The target is the tail assembly chaperone of an uncultured Caudovirales phage.

Target sequence: MATTVYDLLDIELSDGTTITLRPLPIKQLRRFMDVINDMQKTENESEDAAMEIFIKAAMICLQTLRPDLANDKDKFEEVVEIPTMMKILEVVGGLKLTDPNLLGAALVGTN

Starting antibody Fv, each chain numbered sequentially: VH: QVQLVQSGAEVKKPGASVKVSCKASGYNFTGFYMHWVRQAPGQGLEWIGKIFPEDADTHFNQKFEDRATLTVDRSTSTVYMELSSLRSEDTAVYYCAKEFLYIMDYWGQGTTVTVSS VL: DIQMTQSPSSLSASVGDRVTITCRTSGNVKFFLAWYQQKPGKAPKLLIYNAFMRPDAVPSRFSGSGSGTDYTLTISSLQPEDFATYYCQHGVGIPRTFGGGTKVEIK

The two are predicted to dock like this:
Amino acid sequence: MATTVYDLLDIELSDGTTITLRPLPIKQLRRFMDVINDMQKTENESEDAAMEIFIKAAMICLQTLRPDLANDKDKFEEVVEIPTMMKILEVVGGLKLTDPNLLGAALVGTN
Amino acid sequence: QVQLVQSGAEVKKPGASVKVSCKASGYNFTGFYMHWVRQAPGQGLEWIGKIFPEDADTHFNQKFEDRATLTVDRSTSTVYMELSSLRSEDTAVYYCAKEFLYIMDYWGQGTTVTVSS
Amino acid sequence: DIQMTQSPSSLSASVGDRVTITCRTSGNVKFFLAWYQQKPGKAPKLLIYNAFMRPDAVPSRFSGSGSGTDYTLTISSLQPEDFATYYCQHGVGIPRTFGGGTKVEIK
């Protein structure tokens, strides 16, 4: 069984700063889950529709780690690239797949 | 573990209808879209439509919109796909698939539908 | 409707080869693109989601890249069990559409 435990450590943003990723506190996890659950029933009507939802969820993930980014969407978009954002969602929010053919989706906080 | 178990193979004549079931288990059934995709022999994959089990909201490929019906039975965690006015070109394997992030993470085993005179 | 143009339609390669399959989309799908593997007689299996994300159980020799309208699936060292047909699929709007498939034959 392979694990990506290493992915819980550090990532570098495009401005050269480093964030040490860790799981969300319960309050922020609940907010994250609300956004993700709503996204799952919302159609991705254009290439930008789901992107805005991912950005909102990722900003929640940064609330304690980088409140300056969590509270400033323009700054977030300036320094957080899409692959970095998806890593944040995966590691901090738990939005990941473990094995699509053997185990259920491993979405932290999905019912 | 997530499982999608589909009903058995069907043989139909042109002009008939077919109703294929997909029973889900291992996840929050009402919280994710269920998709239907078909594959004619030796061909690629073709999207038919999807349904959100919580409120039965549906979306269809325009090609199938006038012949396809998607329904849900929440008490048995089962989605149904009905295709009417069958033609020989509707011969295909029909799959249900669970949505994850706008794509399909788990697929049923497939149901072969054969339309022949 | 977004059209998905996948190439090549088929290829033959030896075990250990690096294999590259491309998918071009008629509209920008950003990173909402998936790759599936399908073996004969079986349902498709998700390999890559969000253009570059690999589920934990999928071997690391599979990788995805690309953006906008141009996407690539790479198998870094082809194995005998990788004999299959591969499909790309976008996740933007209705209808969802798939590429035409790429059949990979070993040797």

Every structure and outcome here is a model's prediction; nothing is measured in an experiment.

## Mutant 1

Q: Heavy-chain F32 rests against target Q40, and light-chain F31 against target M51, F54, I82 and M86. Is heavy-chain F32->Y + light-chain F31->M likely to hurt the interaction?

A: Yes, it is predicted to hurt badly, and the model cannot place the antibody confidently. That greasy patch may need a broad ring, though either swap could be responsible.

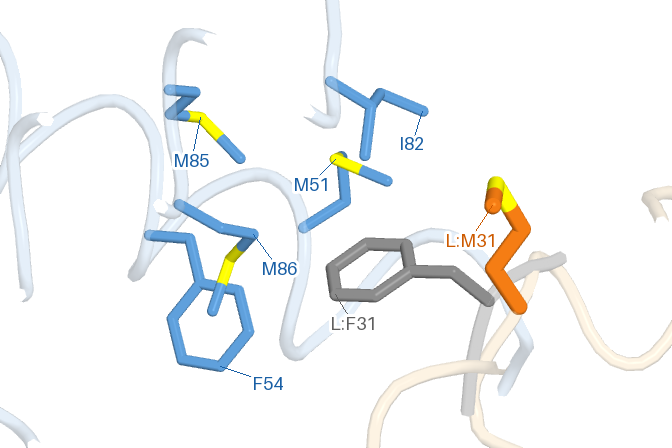
Light-chain F31->M overlaid on the incumbent's pose, with the old side chain gray, the new one orange and target M51, F54, I82 and M86 blue. In every panel, a dashed line is a polar contact in that particular model; the text goes by what most predictions agree on, which may be fewer bonds.

## Mutant 2

Q: Heavy-chain Y33 touches target K41. Light-chain K30 forms a salt bridge with target D48, while light-chain F32 meets target A50 and F54, and light-chain V92 meets target S46 and E47. Does heavy-chain Y33->R + light-chain K30->E + F32->Y + V92->R make a weaker binder?

A: Yes, far weaker in prediction, with no reliable pose. Repulsion is plausible, since arginine arrives beside target K41 and glutamate beside target D48.

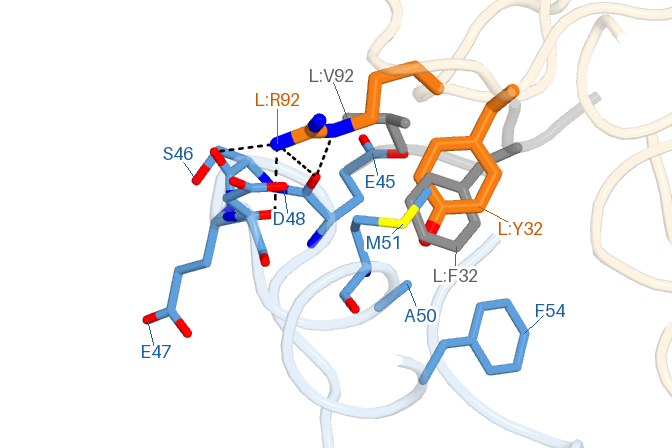
Light-chain F32->Y + V92->R near target S46, E47, A50 and F54.

## Mutant 3

Q: Heavy-chain F32 and F52 touch target Q40 and K41 respectively; light-chain K30 and V92 flank target E47. Is binding enhanced by heavy-chain F32->Q + F52->Y + light-chain K30->Y + V92->H?

A: No, predicted binding is diminished. Light-chain Y30 and H92 hydrogen-bond to target E47 and N44, but the D48 salt bridge goes, and light-chain F31 leaves target M51, F54 and M86. The new polar contacts probably cannot repay that lost hydrophobic packing.

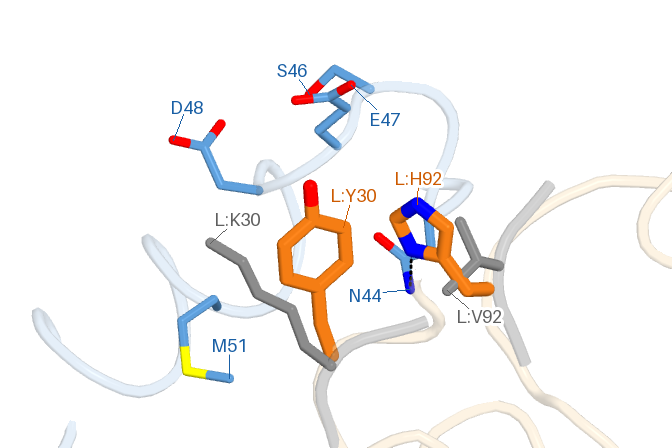
Light-chain V92->H + K30->Y near target N44, E47 and D48.

## Mutant 4

Q: Heavy-chain E54 grazes target K41, and heavy-chain F100 lies on target L95 and L97. Light-chain F31 covers the target's M51 patch, and light-chain P55 meets target L97 and P100. Does heavy-chain E54->I + F100->L + light-chain F31->Q + P55->L hold on as well as before?

A: No, it is expected to hold far less well, and no trustworthy pose emerges. Removing two rings from hydrophobic surfaces, one for a polar amide, is a likely cost.

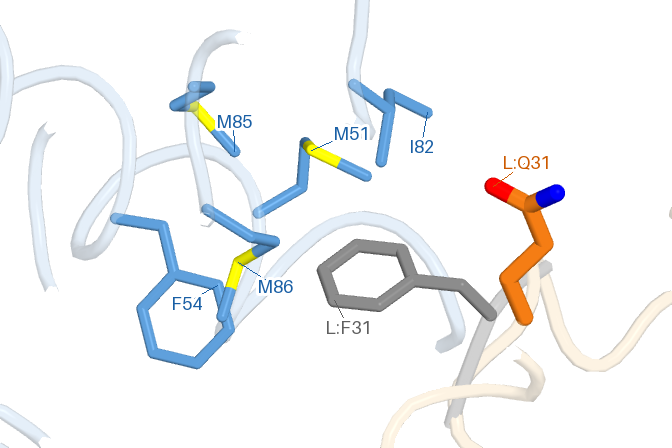
Light-chain F31->Q overlaid on the incumbent's pose, near target M51, F54, I82 and M86.

## Mutant 5

Q: Heavy-chain F100 sits on target L95 and L97, and light-chain G93 makes a backbone hydrogen bond with target N44. What does heavy-chain F100->Y + light-chain G93->N do to affinity?

A: It lowers predicted affinity sharply, leaving the pose uncertain. A hydroxyl may be unwelcome among leucines, or the light-chain loop may need glycine's flexibility.

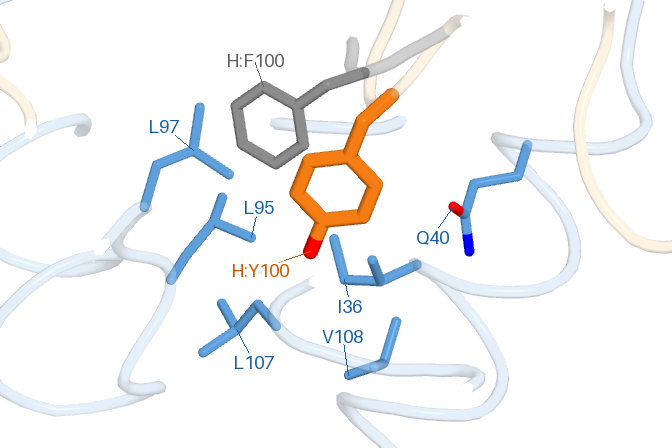
Heavy-chain F100->Y near target Q40, L95 and L97.

## Mutant 6

Q: Heavy-chain G31 skims target Q40, and heavy-chain L101 contacts target F54 and L95. Light-chain K30 pairs with target D48, and light-chain G93 with target N44. Is heavy-chain G31->S + L101->Y + light-chain K30->P + G93->L likely to hurt?

A: Yes, the predicted harm is large, with no dependable placement. Losing two glycines and adding a proline could distort the loops, while tyrosine could crowd the leucine's site.

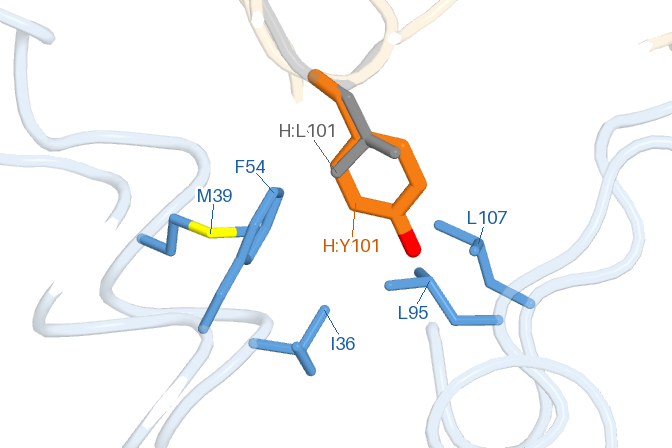
Heavy-chain L101->Y overlaid on the incumbent's pose, near target M39, F54 and L95.

## Mutant 7

Q: Heavy-chain G31 only brushes target Q40, while light-chain I94 leans on target E43. Does heavy-chain G31->Y + light-chain I94->H weaken the binder?

A: Yes, it is predicted to be much weaker, and the pose is unresolved. Both swaps introduce rings where there may be little room.

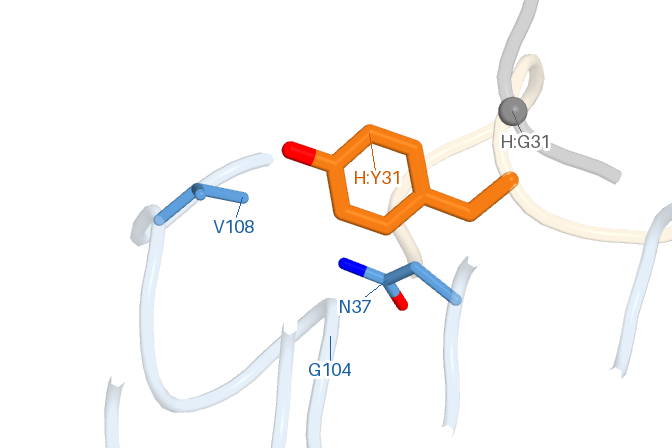
Heavy-chain G31->Y near target N37, G104 and V108.

## Mutant 8

Q: Light-chain V29 grazes target E47, and light-chain I94 rests on target E43. Is binding enhanced by light-chain V29->L + I94->V?

A: Yes, modelled binding is enhanced, and this mutant becomes the incumbent. Both new side chains make only glancing contact. Heavy-chain H59, F100 and L101 pick up target E43, Q40 and M39 respectively, although other heavy-chain contacts lapse. The benefit may come from the loops resettling, as the direct contacts do not explain it.

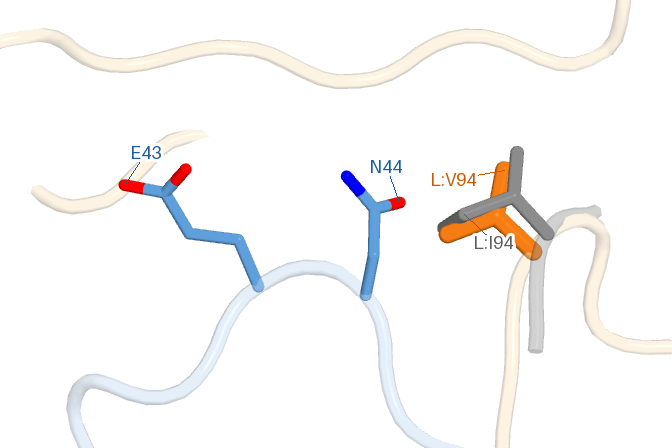
Light-chain I94->V near target E43 and N44.

## Mutant 9

Q: Light-chain F32 now spans target E47, A50, M51 and F54, and light-chain V94 just reaches target E43. Does light-chain F32->Y + V94->A hold on as well as the incumbent?

A: No, its predicted hold is far poorer. Neither new residue keeps a steady target contact. Mutant 2 also carries this tyrosine, suggesting that a hydroxyl suits this largely nonpolar site badly, though neither mutant isolates it.

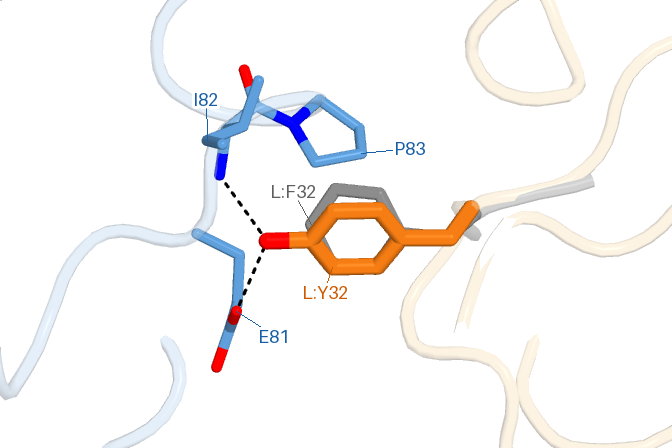
Light-chain F32->Y with the incumbent overlaid on the mutant's pose, showing target E81, I82 and P83.

## Mutant 10

Q: Heavy-chain F32 touches target Q40, and heavy-chain Y102 lies against target M39, A50 and F54. What does heavy-chain F32->Q + Y102->F do to affinity?

A: It lowers the computed affinity. Heavy-chain F102 keeps target A50 and F54 but loses M39, and heavy-chain Q32, F100 and L101 all lose their hold on target Q40. New salt bridges to target E45 apparently cannot make up for this loosening.

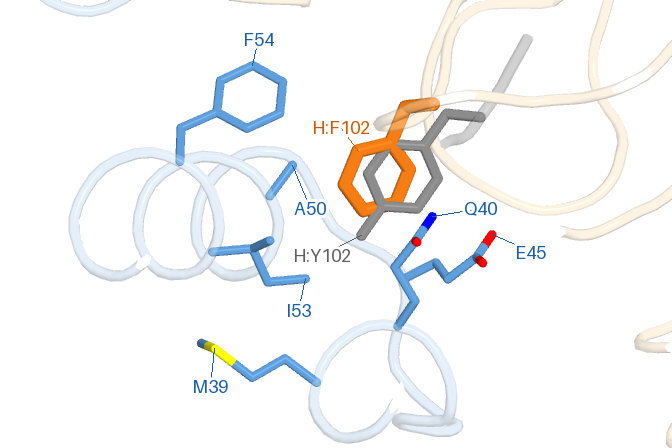
Heavy-chain Y102->F near target M39, A50 and F54.

## Mutant 11

Q: Heavy-chain Y106 rests on target P100. Light-chain L29 grazes target E47, light-chain F31 covers target M51, I82 and M86, and light-chain Y49 meets target L97. Is heavy-chain Y106->R + light-chain L29->Y + F31->M + Y49->W likely to hurt?

A: Yes, severely, according to the prediction. The pose shifts: light-chain Y29 hydrogen-bonds to target E47 and D48, but light-chain M31 loses target I82 and M86, light-chain W49 moves to target M86, and heavy-chain R106 hardly reaches the target. Added hydrogen bonds again seem a poor trade for established packing.

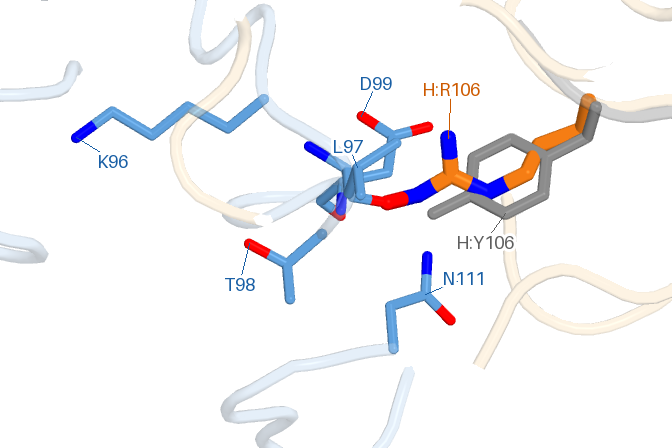
Heavy-chain Y106->R with the incumbent overlaid on the mutant's pose, showing target T98 and D99.

## Mutant 12

Q: Heavy-chain D57 and E99 have no steady target contact, and heavy-chain F100 touches target Q40, L95, L97 and L103. Light-chain K30 bridges to target D48. Does heavy-chain D57->N + E99->Q + F100->W + light-chain K30->L make a weaker binder?

A: No, a stronger one is predicted, and all four swaps enter the incumbent. Heavy-chain W100 lies along target L95, K96 and L97. Light-chain L30 gives up the salt bridge and packs against target E47 and M51, while light-chain D56 gains a bridge to target K96. Hydrophobic fit may help, as may shedding two negative charges near an acidic target, but the contributions cannot be separated.

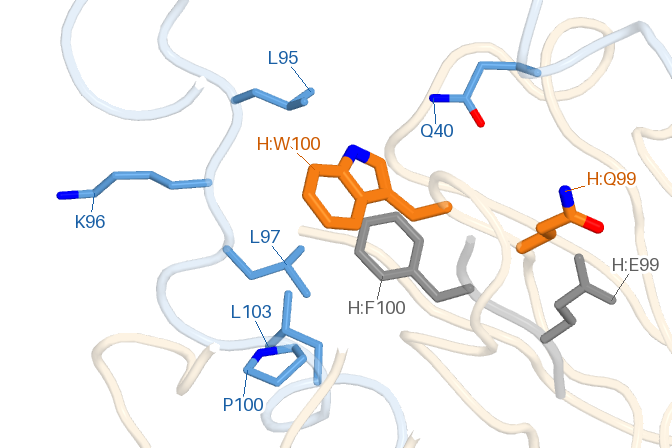
Heavy-chain F100->W + E99->Q near target Q40, L95, K96 and L97.

## Mutant 13

Q: Light-chain F31 contacts target M51, F54, I82 and M86, and light-chain Y49 contacts target L97. Is binding enhanced by light-chain F31->L + Y49->I?

A: No, it is diminished in the model. The pose moves, and light-chain I49 reaches target L97 and T98, but light-chain L31 retains only target I82. Leucine seems too small to span the patch.

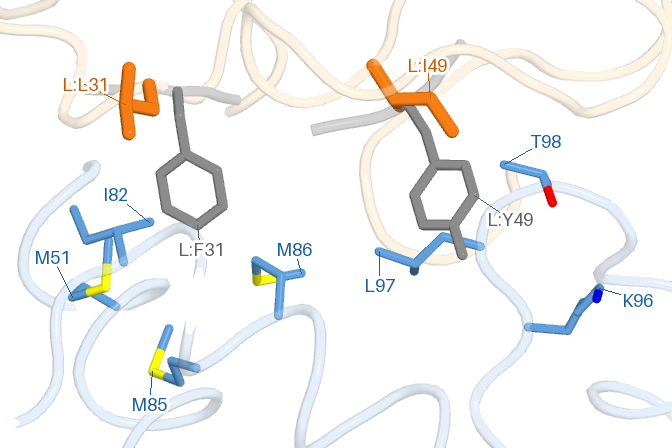
Light-chain F31->L + Y49->I near target M51, I82, M86 and L97.

## Mutant 14

Q: Heavy-chain L101 nestles against target M39, F54 and L95, and light-chain F32 against target E47, A50, M51 and F54. Does heavy-chain L101->F + light-chain F32->M hold on as well as before?

A: No, it is expected to hold less well. Heavy-chain F101 gains target I36 but loses F54. Light-chain M32 keeps the same partners, while light-chain H90 loses its hydrogen bond to target E47. Shape may matter here, although the contacts give no clear explanation.

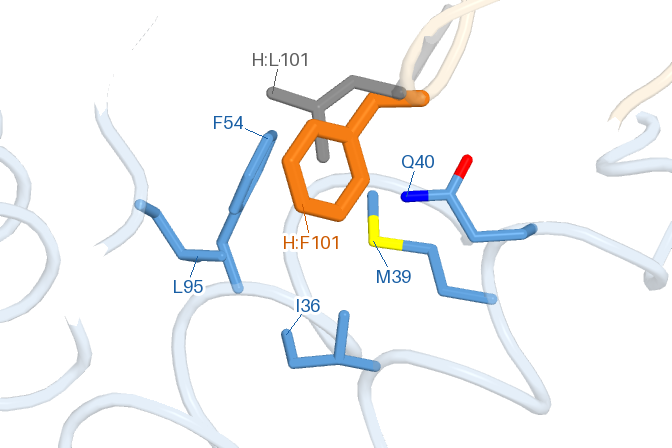
Heavy-chain L101->F near target I36, M39, F54 and L95.

## Mutant 15

Q: Heavy-chain F52 leans on target K41, and heavy-chain Y102 on target M39 and A50. What does heavy-chain F52->L + Y102->S do to affinity?

A: Nothing meaningful; predicted affinity holds steady, and the incumbent stays. Heavy-chain L52 still meets target K41, while heavy-chain S102 makes no lasting contact. Both rings look dispensable, perhaps helped by new contacts from heavy-chain E54 and N57 to target K41 and E43.

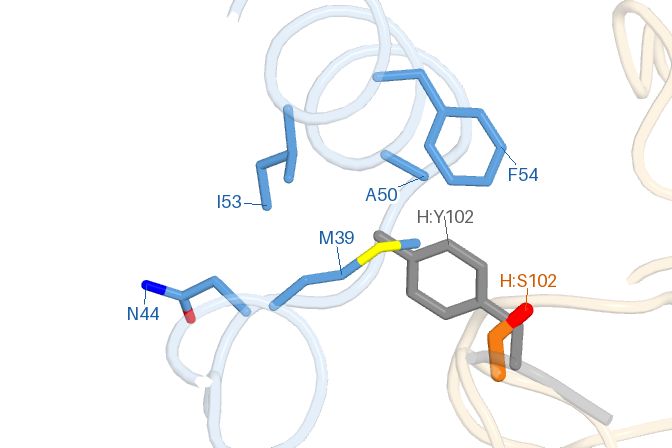
Heavy-chain Y102->S near target M39 and A50.

## Mutant 16

Q: Heavy-chain K50 just reaches target E43, and heavy-chain Y102 touches target M39 and A50. Is heavy-chain K50->Q + Y102->G likely to hurt?

A: Yes, it is predicted to hurt greatly, with no convincing pose. Since serine is tolerated in mutant 15, the missing ring alone is an unlikely cause. Glycine may loosen the loop, or the lysine's charge may matter.

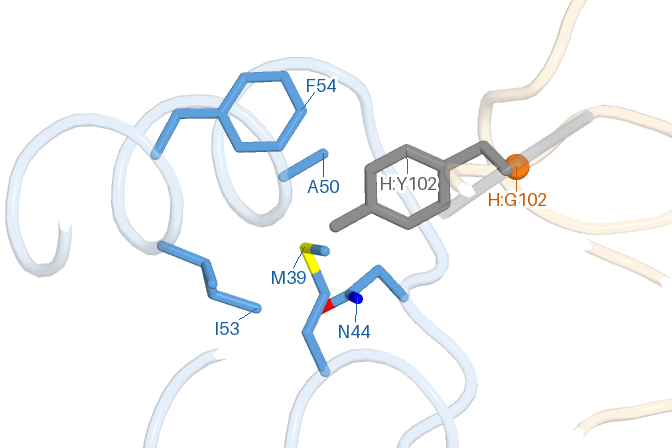
Heavy-chain Y102->G overlaid on the incumbent's pose, near target M39 and A50.

## What the target wants

The best design is mutant 12, carrying heavy-chain D57->N + E99->Q + F100->W and light-chain V29->L + K30->L + I94->V. It is predicted to bind far better than the start, with a confidently modelled interface.

Final sequence: VH: QVQLVQSGAEVKKPGASVKVSCKASGYNFTGFYMHWVRQAPGQGLEWIGKIFPEDANTHFNQKFEDRATLTVDRSTSTVYMELSSLRSEDTAVYYCAKQWLYIMDYWGQGTTVTVSS VL: DIQMTQSPSSLSASVGDRVTITCRTSGNLLFFLAWYQQKPGKAPKLLIYNAFMRPDAVPSRFSGSGSGTDYTLTISSLQPEDFATYYCQHGVGVPRTFGGGTKVEIK

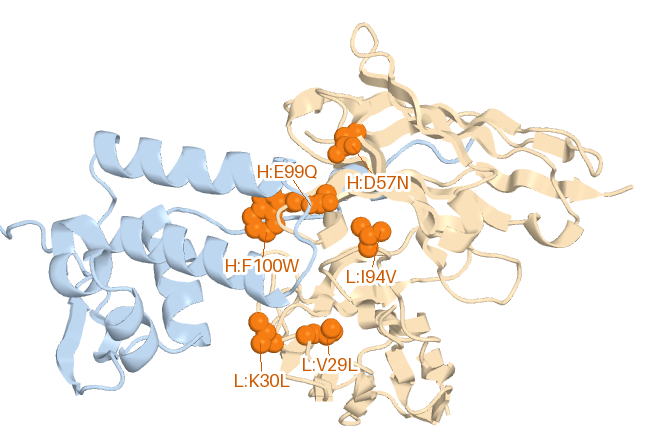
The final complex, with the target pale blue, the binder pale orange and the side chains changed from the start as orange spheres.

The predictions favor well-fitted hydrophobic side chains: phenylalanines at light-chain 31 and 32 over the target's M51 and F54 patch, leucine beside them at light-chain 30, tryptophan at heavy-chain 100 along target L95 to L97, and leucine at heavy-chain 101 against target M39, F54 and L95. They also favor keeping heavy-chain F32 on target Q40, and light-chain Y49 and P55 and heavy-chain Y106 along target L97 to N101. Heavy-chain 52 and 102 appear more forgiving.

They disfavor smaller or polar residues at light-chain 31, tyrosine at light-chain 32, replacing glycine at heavy-chain 31 or light-chain 93, and gaining hydrogen bonds at the expense of packing. Every mutant combines several swaps, so each single-position preference remains an inference.